User: The target is an L7Ae/L30e/S12e/Gadd45 family ribosomal protein from Negativibacillus.

Target sequence: MSSQQQISLLSLARRAGKLVLGFDRVAEALRDGKGKGVFCTADLSEKSRKELSFTAQKYGMQPVVLAVTMDQVQHACGKRSGVIALCDEGFSKKLSQLSQLPQDPVS

Starting minibinder: SPLLRELERKIREVRGVLAEVKKIPIESKELREAYENLVYEVDVAEELAETDVSEPVIIAAIENLDRILKRLRKALQ

Structure prediction before any mutation:
């Protein structure tokens, strides 16, 4: 899935009121049961990825790495962030499915 | 759901319009950009229509297609 498709889906999620940006807001959304999927940008630092993974694990989730950058998120969604939650379960599953790295060869 | 059926109807309308526009020469930059954008966005909407998303997401998808379709039709005039 291209970064352009990911950006379009994020923009739609924002318009639908289902997008949360920023580590603290994402952590709050997960704690409150509203965050249904956790994502991060390709350019999020390793340190921040580890922190996000630790936090998401508390709620039974693993962050999915997107092909988009923080600058692309800012342009499409109005706020620069490398940490994202989606508050719609089906939308979260679709974005996760479309964002997976290339699959291992069939064996 | 009635909203999902409306999204599906909108997708069919958009694909019909795109098929007709494809038959004519696209000689305007504005028309070509609107056409290509709508092709892209209708594919996104179709992915969402196949997904169990909430009603606000369906509404947003319908509104997005309406906005771009209006832009395409204006560029045809």
């Amino acid at each position: 899935m291209s970064s352009q498709q990911q950006i379009s889906l994020l923009s739609l999620a924002r318009r639908a009121g289902k997008l949360v940006l920023g580590f603290d807001r994402v952590a709050e959304a997960l704690r409150d049961g509203k965050g249904k999927g956790v994502f991060c940008t390709a350019d999020l630092s390793e340190k921040s990825r580890k922190e996000l993974s630790f936090t998401a694990q508390k709620y039974g989730m693993q962050p999915v790495v997107l092909a988009v950058t923080m600058d692309q998120v800012q342009h499409a969604c109005g706020k620069r962030s490398g940490v994202i939650a989606l508050c719609d379960e089906g939308f979260s599953k679709k974005l996760s499915q479309l964002s997976q790295l290339p699959q291992d060869p069939v064996s | 759901s009635p909203l999902l059926r409306e999204l599906e109807r909108k997708i069919r309308e958009v694909r019909g319009v795109l098929a007709e526009v494809k038959k004519i020469p696209i000689e305007s930059k504005e028309l070509r950009e609107a056409y290509e954008n709508l092709v892209y966005e209708v594919d996104v909407a179709e992915e969402l229509a196949e997904t169990d998303v909430s009603e606000p997401v369906i509404i947003a998808a319908i509104e997005n297609l309406d906005r771009i379709l209006k832009r395409l039709r204006k560029a045809l005039q």

Model: Every structure and outcome here is a computational prediction, with none measured experimentally.

User: The first mutant is L48Y. Binder L48, in helix 2, rests against target L9 and F91. True or false: mutant and parent are predicted to bind about equally?

Model: False; predicted binding is far worse, and no reliable bound arrangement emerges. Tyrosine adds bulk and a polar hydroxyl, a combination this greasy patch may not accommodate. The starting design remains the parent.

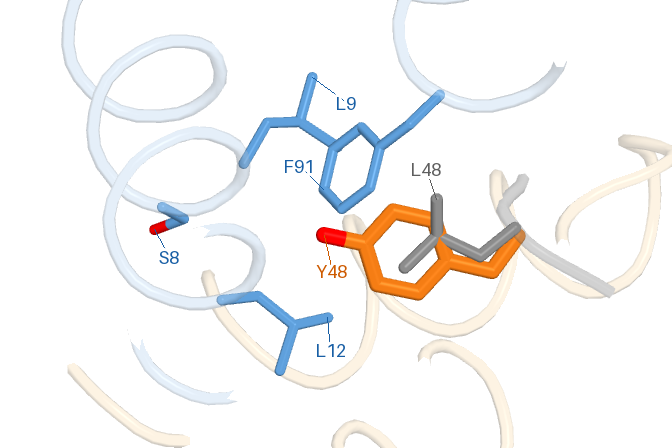
Binder L48Y with target S8, L9, L12 and F91, showing the old side chain in gray, the new in orange and target residues in blue. Each close-up shows one of several predicted models, with close polar atoms joined by dashes; some don't hold up in repeat predictions, and the text doesn't count them.

User: Binder R67, in helix 3, lies near the similarly charged target R15. With R67T, would the modelled binder hold on more firmly?

Model: No, about as firmly as before in the prediction. T67 makes no consistent target contact, so the repulsion it removes is probably minor. The parent keeps R67.

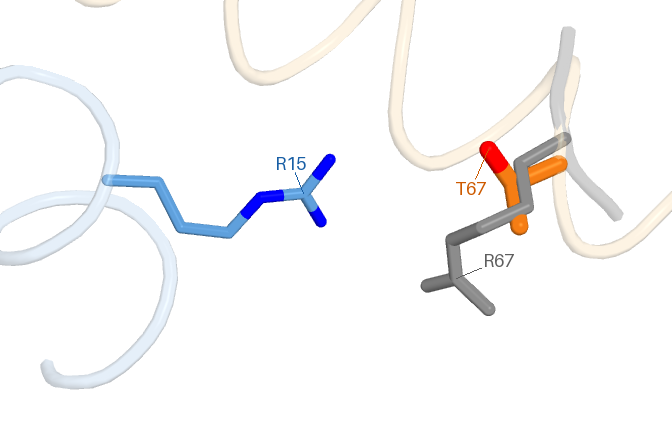
Binder R67T beside target R15.

User: Binder Y40, in helix 2, touches target Q4, and A60, in helix 3, touches target A16. Is predicted binding gained or reduced with Y40M+A60L?

Model: Reduced. M40 meets target Q5 and S8, and L60 meets R15 and A16, but binder P56 loses A16. Leucine may crowd its neighbors, or the aromatic ring may be missed; the pair can't tell us which. Neither is kept.

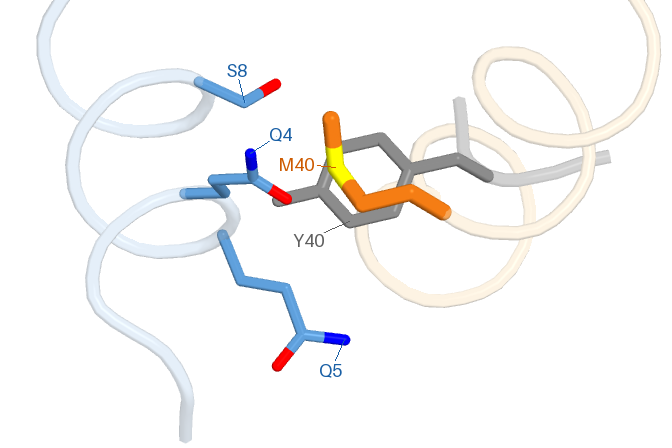
Binder Y40M with target Q4, Q5 and S8.

User: Binder V57, in helix 3, sits against target A16, D88 and F91. If I skip V57Y, do I miss a better predicted binder?

Model: No, skip it; predicted binding falls sharply, and the binder has no dependable placement. Valine is already surrounded by target residues, which probably leaves too little room for a tyrosine ring.

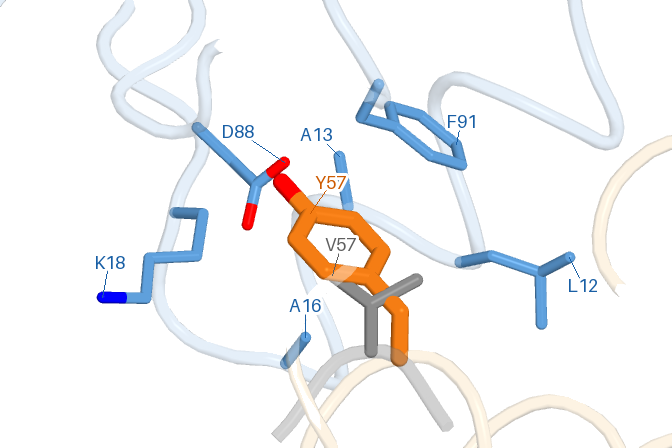
Binder V57Y among target L12, A13, A16, K18, D88 and F91.

User: Next is L48Y+S54Q. Binder L48 contacts target L9 and F91, while loop residue S54 hydrogen-bonds to target D88 through backbone and side chain. Is it true that predicted binding matches the parent's?

Model: No, it is predicted to be worse. The binder shifts, putting Y48 against target L12 and K94 and Q54 against G90. Some neighbors find new contacts, but the hydrogen bonds from position 54 go, and binder V44 loses target L9. The new position apparently accommodates tyrosine at a cost, and the parent stands.

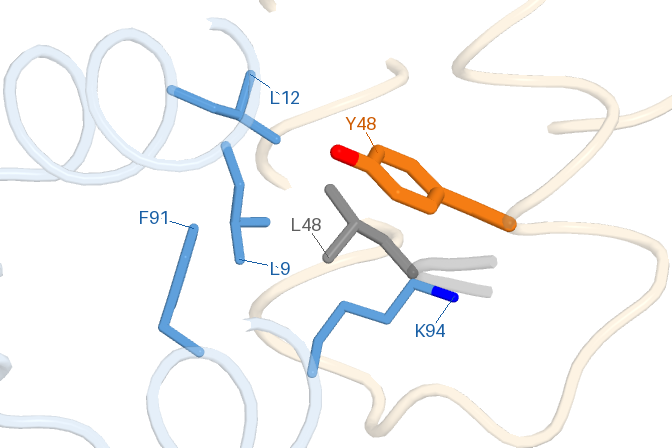
Binder L48Y with target L9, L12, F91 and K94.

User: Binder V53, in the same loop, lies against target G90 and F91. Would V53F tighten the predicted grip?

Model: No, the predicted grip is far weaker, with no trustworthy docking. Glycine lets a partner come close to the target's backbone, and a large ring may prevent that approach. V53 stays.

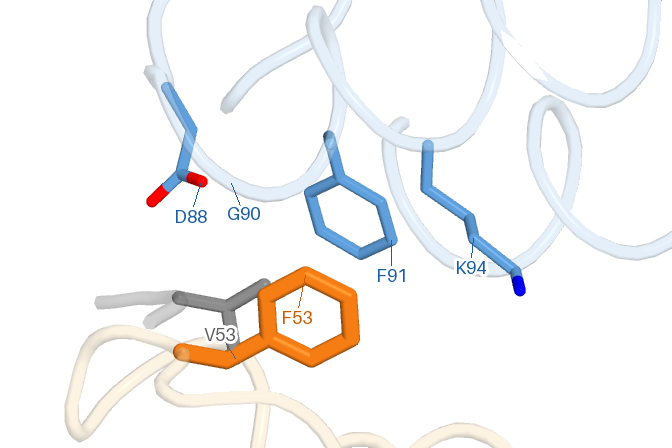
Binder V53F near target D88, G90, F91 and K94.

User: In binder helix 3, P56 touches target A16 and K18, and A60 touches A16. Does P56E+A60D raise or lower predicted binding?

Model: It lowers it. E56 forms a salt bridge with target K18 but also approaches the negative D88, while D60 only grazes K18. The binder shifts, and its E47 trades target K94 for R15, while E41 loses S8 and V44 loses L9. Two acids seem a poor replacement for nonpolar contact around A16, so the parent is unchanged.

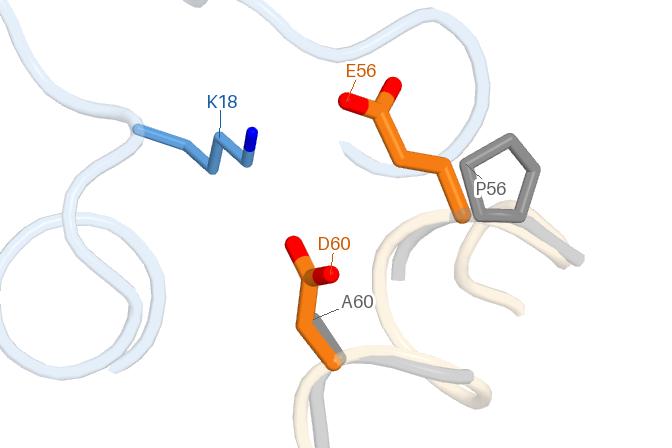
Binder P56E+A60D near target K18, with the old binder laid onto the new pose.

User: I'm tempted to drop T51I, where the binder's loop threonine touches target G90 and K94. Would I lose a predicted improvement?

Model: No, drop it; modelled binding declines. I51 keeps target K94 but loses G90. The smaller, more polar threonine may simply fit this turn better.

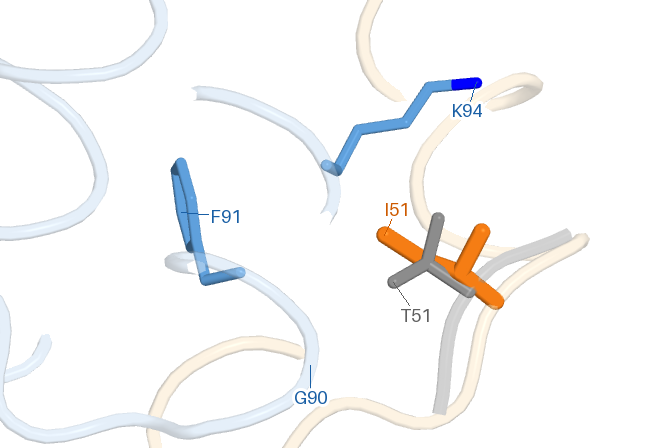
Binder T51I with target G90, F91 and K94.

User: Binder Y40 contacts target Q4, and L48 contacts target L9 and F91. My claim is that Y40W+L48F leaves predicted binding about the same. True or false?

Model: False; the mutant is predicted to bind better. W40 lies against target M1 and Q5, and F48 spans L12, F91 and K94. Binder A60 gains target L12, though V53 loses F91. The rings plausibly cover more nonpolar surface, and phenylalanine does so without tyrosine's hydroxyl. Neither mutation can take sole credit, and together they become the new parent.

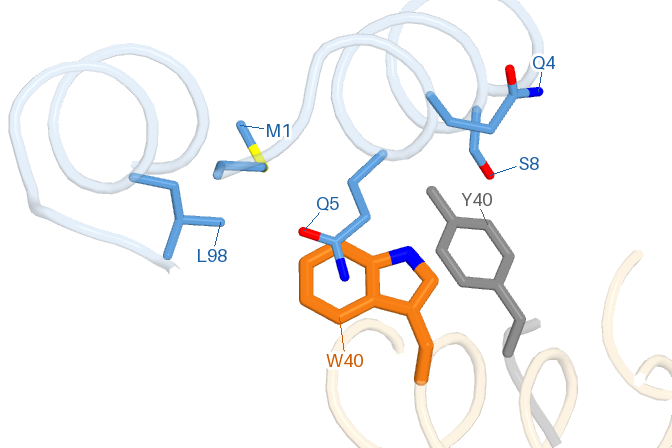
Binder Y40W with target M1, Q4, Q5, S8 and L98.

User: Binder W40 now touches target M1 and Q5, while loop residue D52 just brushes target G90. Would W40S+D52H hold more firmly in the model?

Model: No, less firmly, as modelled. S40 hardly reaches target Q5, and H52 still only brushes G90. Binder F48 gains target L9, while N64 loses L12. Losing the broad tryptophan surface is a plausible cause, although histidine may contribute. The parent keeps W40 and D52.

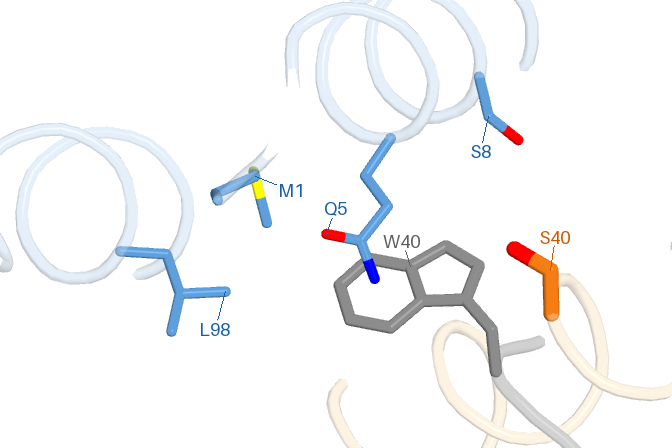
Binder W40S with target M1, Q5, S8 and L98.

User: Binder N37, in helix 2, has no regular contact with the target. Is computed binding gained or reduced with N37I?

Model: Reduced. I37 makes no regular contact either, so the interface doesn't explain the decline. N37 stays.

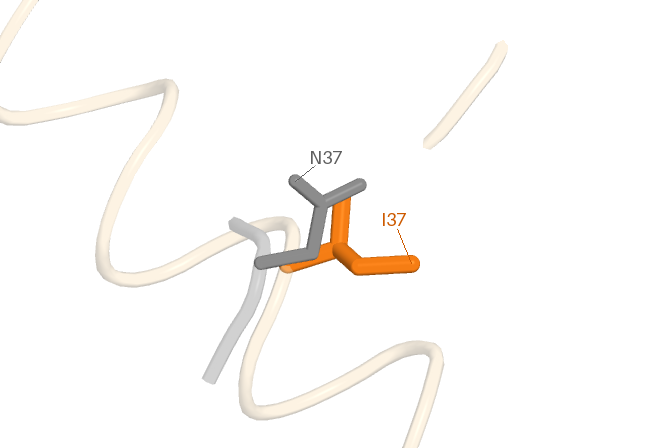
Binder N37I, with no target residue close enough to draw.

User: S54A+A61N changes the binder serine that hydrogen-bonds to target D88 and a helix 3 alanine that grazes target L12. Would leaving it out cost me a better predicted binder?

Model: No, leave it out; predicted binding is much worse. A54 has no lasting target contact, and N61 still only grazes L12. A few contacts appear elsewhere, but binder T51 and V53 both lose target G90, and F48 loses K94. The missing hydrogen bonds probably unsettle the loop, though N61 may share the blame.

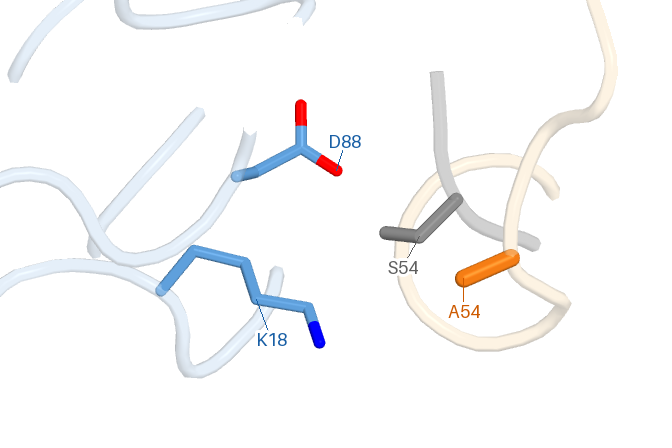
Binder S54A near target K18 and D88.

User: Binder F48 contacts target L12, F91 and K94, and A60 contacts target L12 and A16. True or false: F48Y+A60L and the parent are expected to bind about equally?

Model: False; expected binding is far worse, and the model cannot place the binder with confidence. Both positions border target L12, so a hydroxyl at one and extra bulk at the other may disrupt the same patch. Each substitution also appears in earlier weaker mutants, but their shares here can't be separated. Neither is kept.

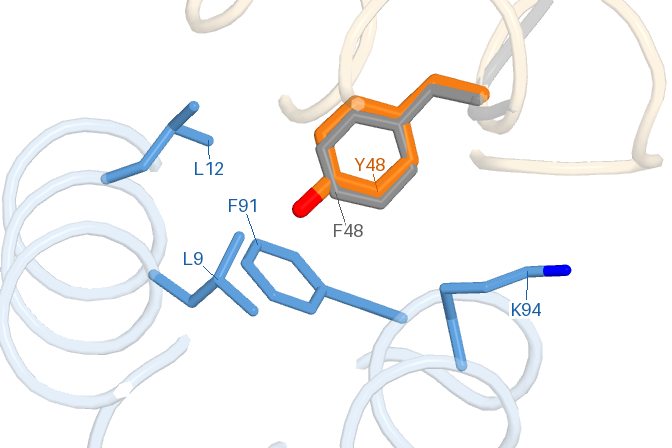
Binder F48Y laid onto the parent's pose, with target L9, L12, F91 and K94.

User: What about S54G alone, at the binder serine bonded to target D88? Would the predicted hold be firmer?

Model: No, the predicted hold is much weaker, with no convincing bound structure. This mutant isolates position 54. Glycine removes the hydroxyl and makes the backbone more flexible, which could undermine both hydrogen bonds. S54 stays.

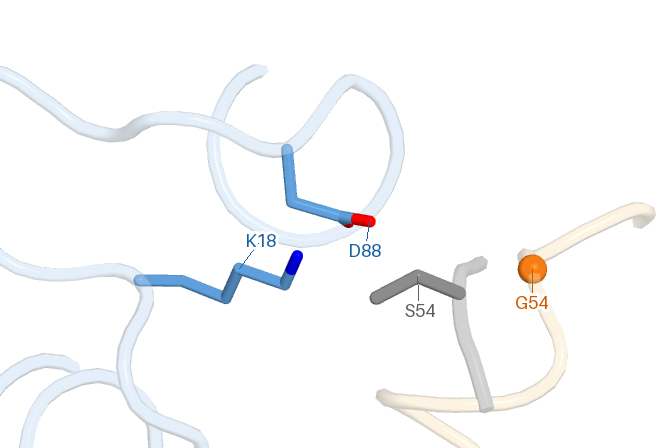
Binder S54G near target K18 and D88.

User: V44T+S54G changes that serine together with binder V44, which touches target L9 from helix 2. Does predicted binding rise or fall?

Model: It falls steeply, again without a reliable complex. Threonine puts a polar group beside a leucine, but S54G does this much harm by itself, so little can be inferred about V44T. The parent stands.

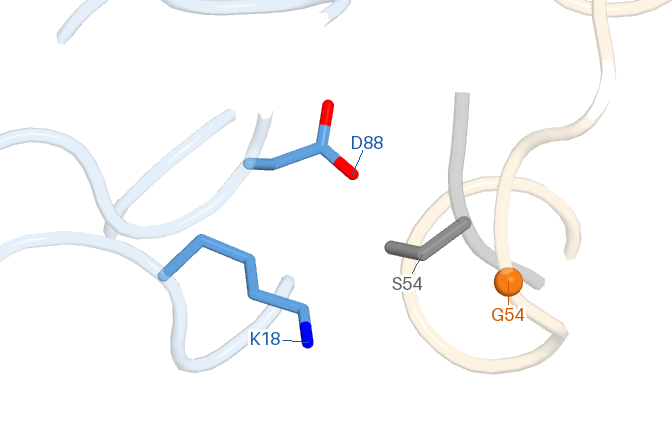
Binder S54G, from the double mutant, near target K18 and D88.

User: I might set aside F48R+S54L, which replaces the binder's ring against target L12, F91 and K94 and its serine at target D88. Would I miss a predicted gain?

Model: No, set it aside; predicted binding drops a long way, and the binder's position is uncertain. Arginine brings positive charge to a nonpolar patch beside target K94, and leucine has no hydroxyl to offer D88. Either could be enough.

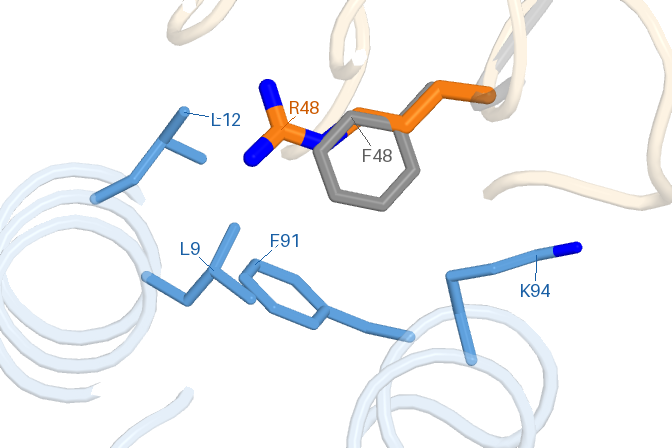
Binder F48R laid onto the parent's pose, with target L9, L12, F91 and K94.

User: Binder E47, in helix 2, lies against target K94. True or false: E47R is predicted to bind about as well as the parent?

Model: False; it is predicted to bind far worse, with no credible docked arrangement. Glutamate complements the lysine and forms a salt bridge with it in the starting design. Arginine probably turns that attraction into repulsion, so E47 stays.

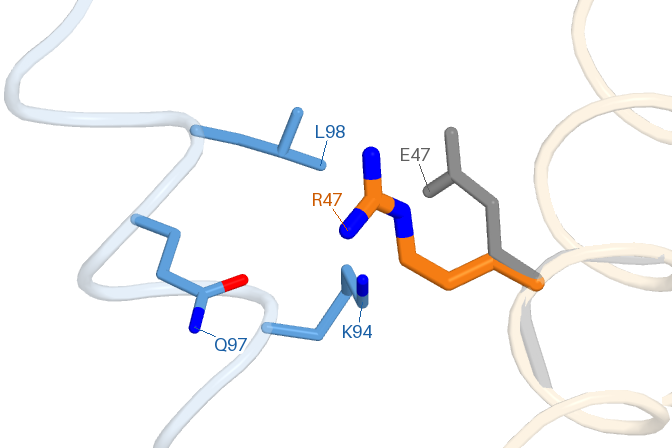
Binder E47R laid onto the parent's pose, with target K94, Q97 and L98.

User: Binder L7, in helix 1, makes no consistent target contact. With L7I, would the modelled binder hold on more firmly?

Model: Yes, more firmly in the prediction, and the mutation is kept. I7 makes no consistent target contact either, so direct contacts don't explain the gain. A subtle change in how the binder's helices fit together is possible, but speculative.

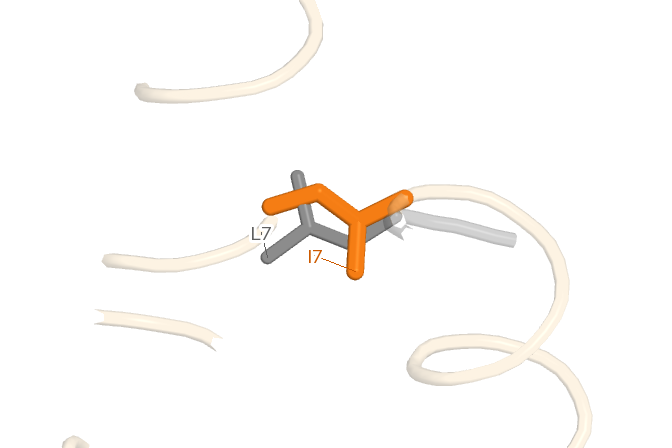
Binder L7I, with no target residue close enough to draw.

User: Which design comes out best, and what does this target want from a binder?

Model: The best carries L7I+Y40W+L48F. It is predicted to bind far better than the starting design, with a confidently modelled interface.

Final sequence: SPLLREIERKIREVRGVLAEVKKIPIESKELREAYENLVWEVDVAEEFAETDVSEPVIIAAIENLDRILKRLRKALQ

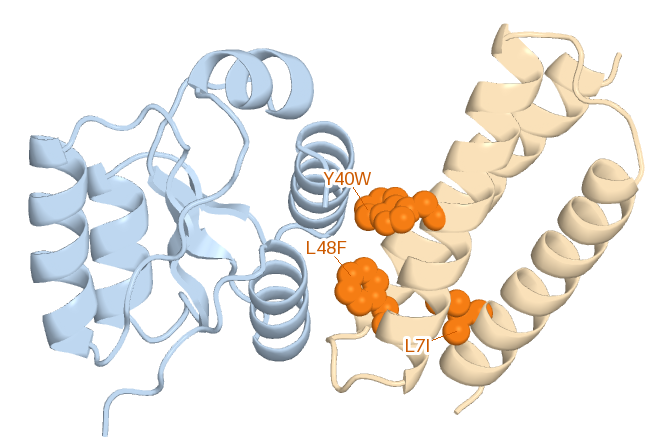
The final complex, with the target in pale blue, the binder in pale orange and side chains that differ from the start as orange spheres.

The predictions favor nonpolar coverage from binder helix 2. In the final design, W40 lies against target Q5 and L9, V44 against L9, and F48 against L12, F91 and K94. The two aromatic residues are supported as a pair.

They also favor compact side chains along the binder's loop and helix 3: T51 and V53 at target G90, P56 at A16 and K18, V57 at D88 and F91, and A60 at L12 and A16.

The clearest polar preferences are binder S54 hydrogen-bonding to target D88 and binder E47 forming a salt bridge with target K94. Binder E41 and N64 add hydrogen bonds to target S8 and R15, though neither position is varied, and R67 appears dispensable.

The predictions argue against tyrosine at binder position 48, large rings at 53 or 57, isoleucine at 51, paired acids at 56 and 60, a positive charge at 47, and giving up the serine at 54.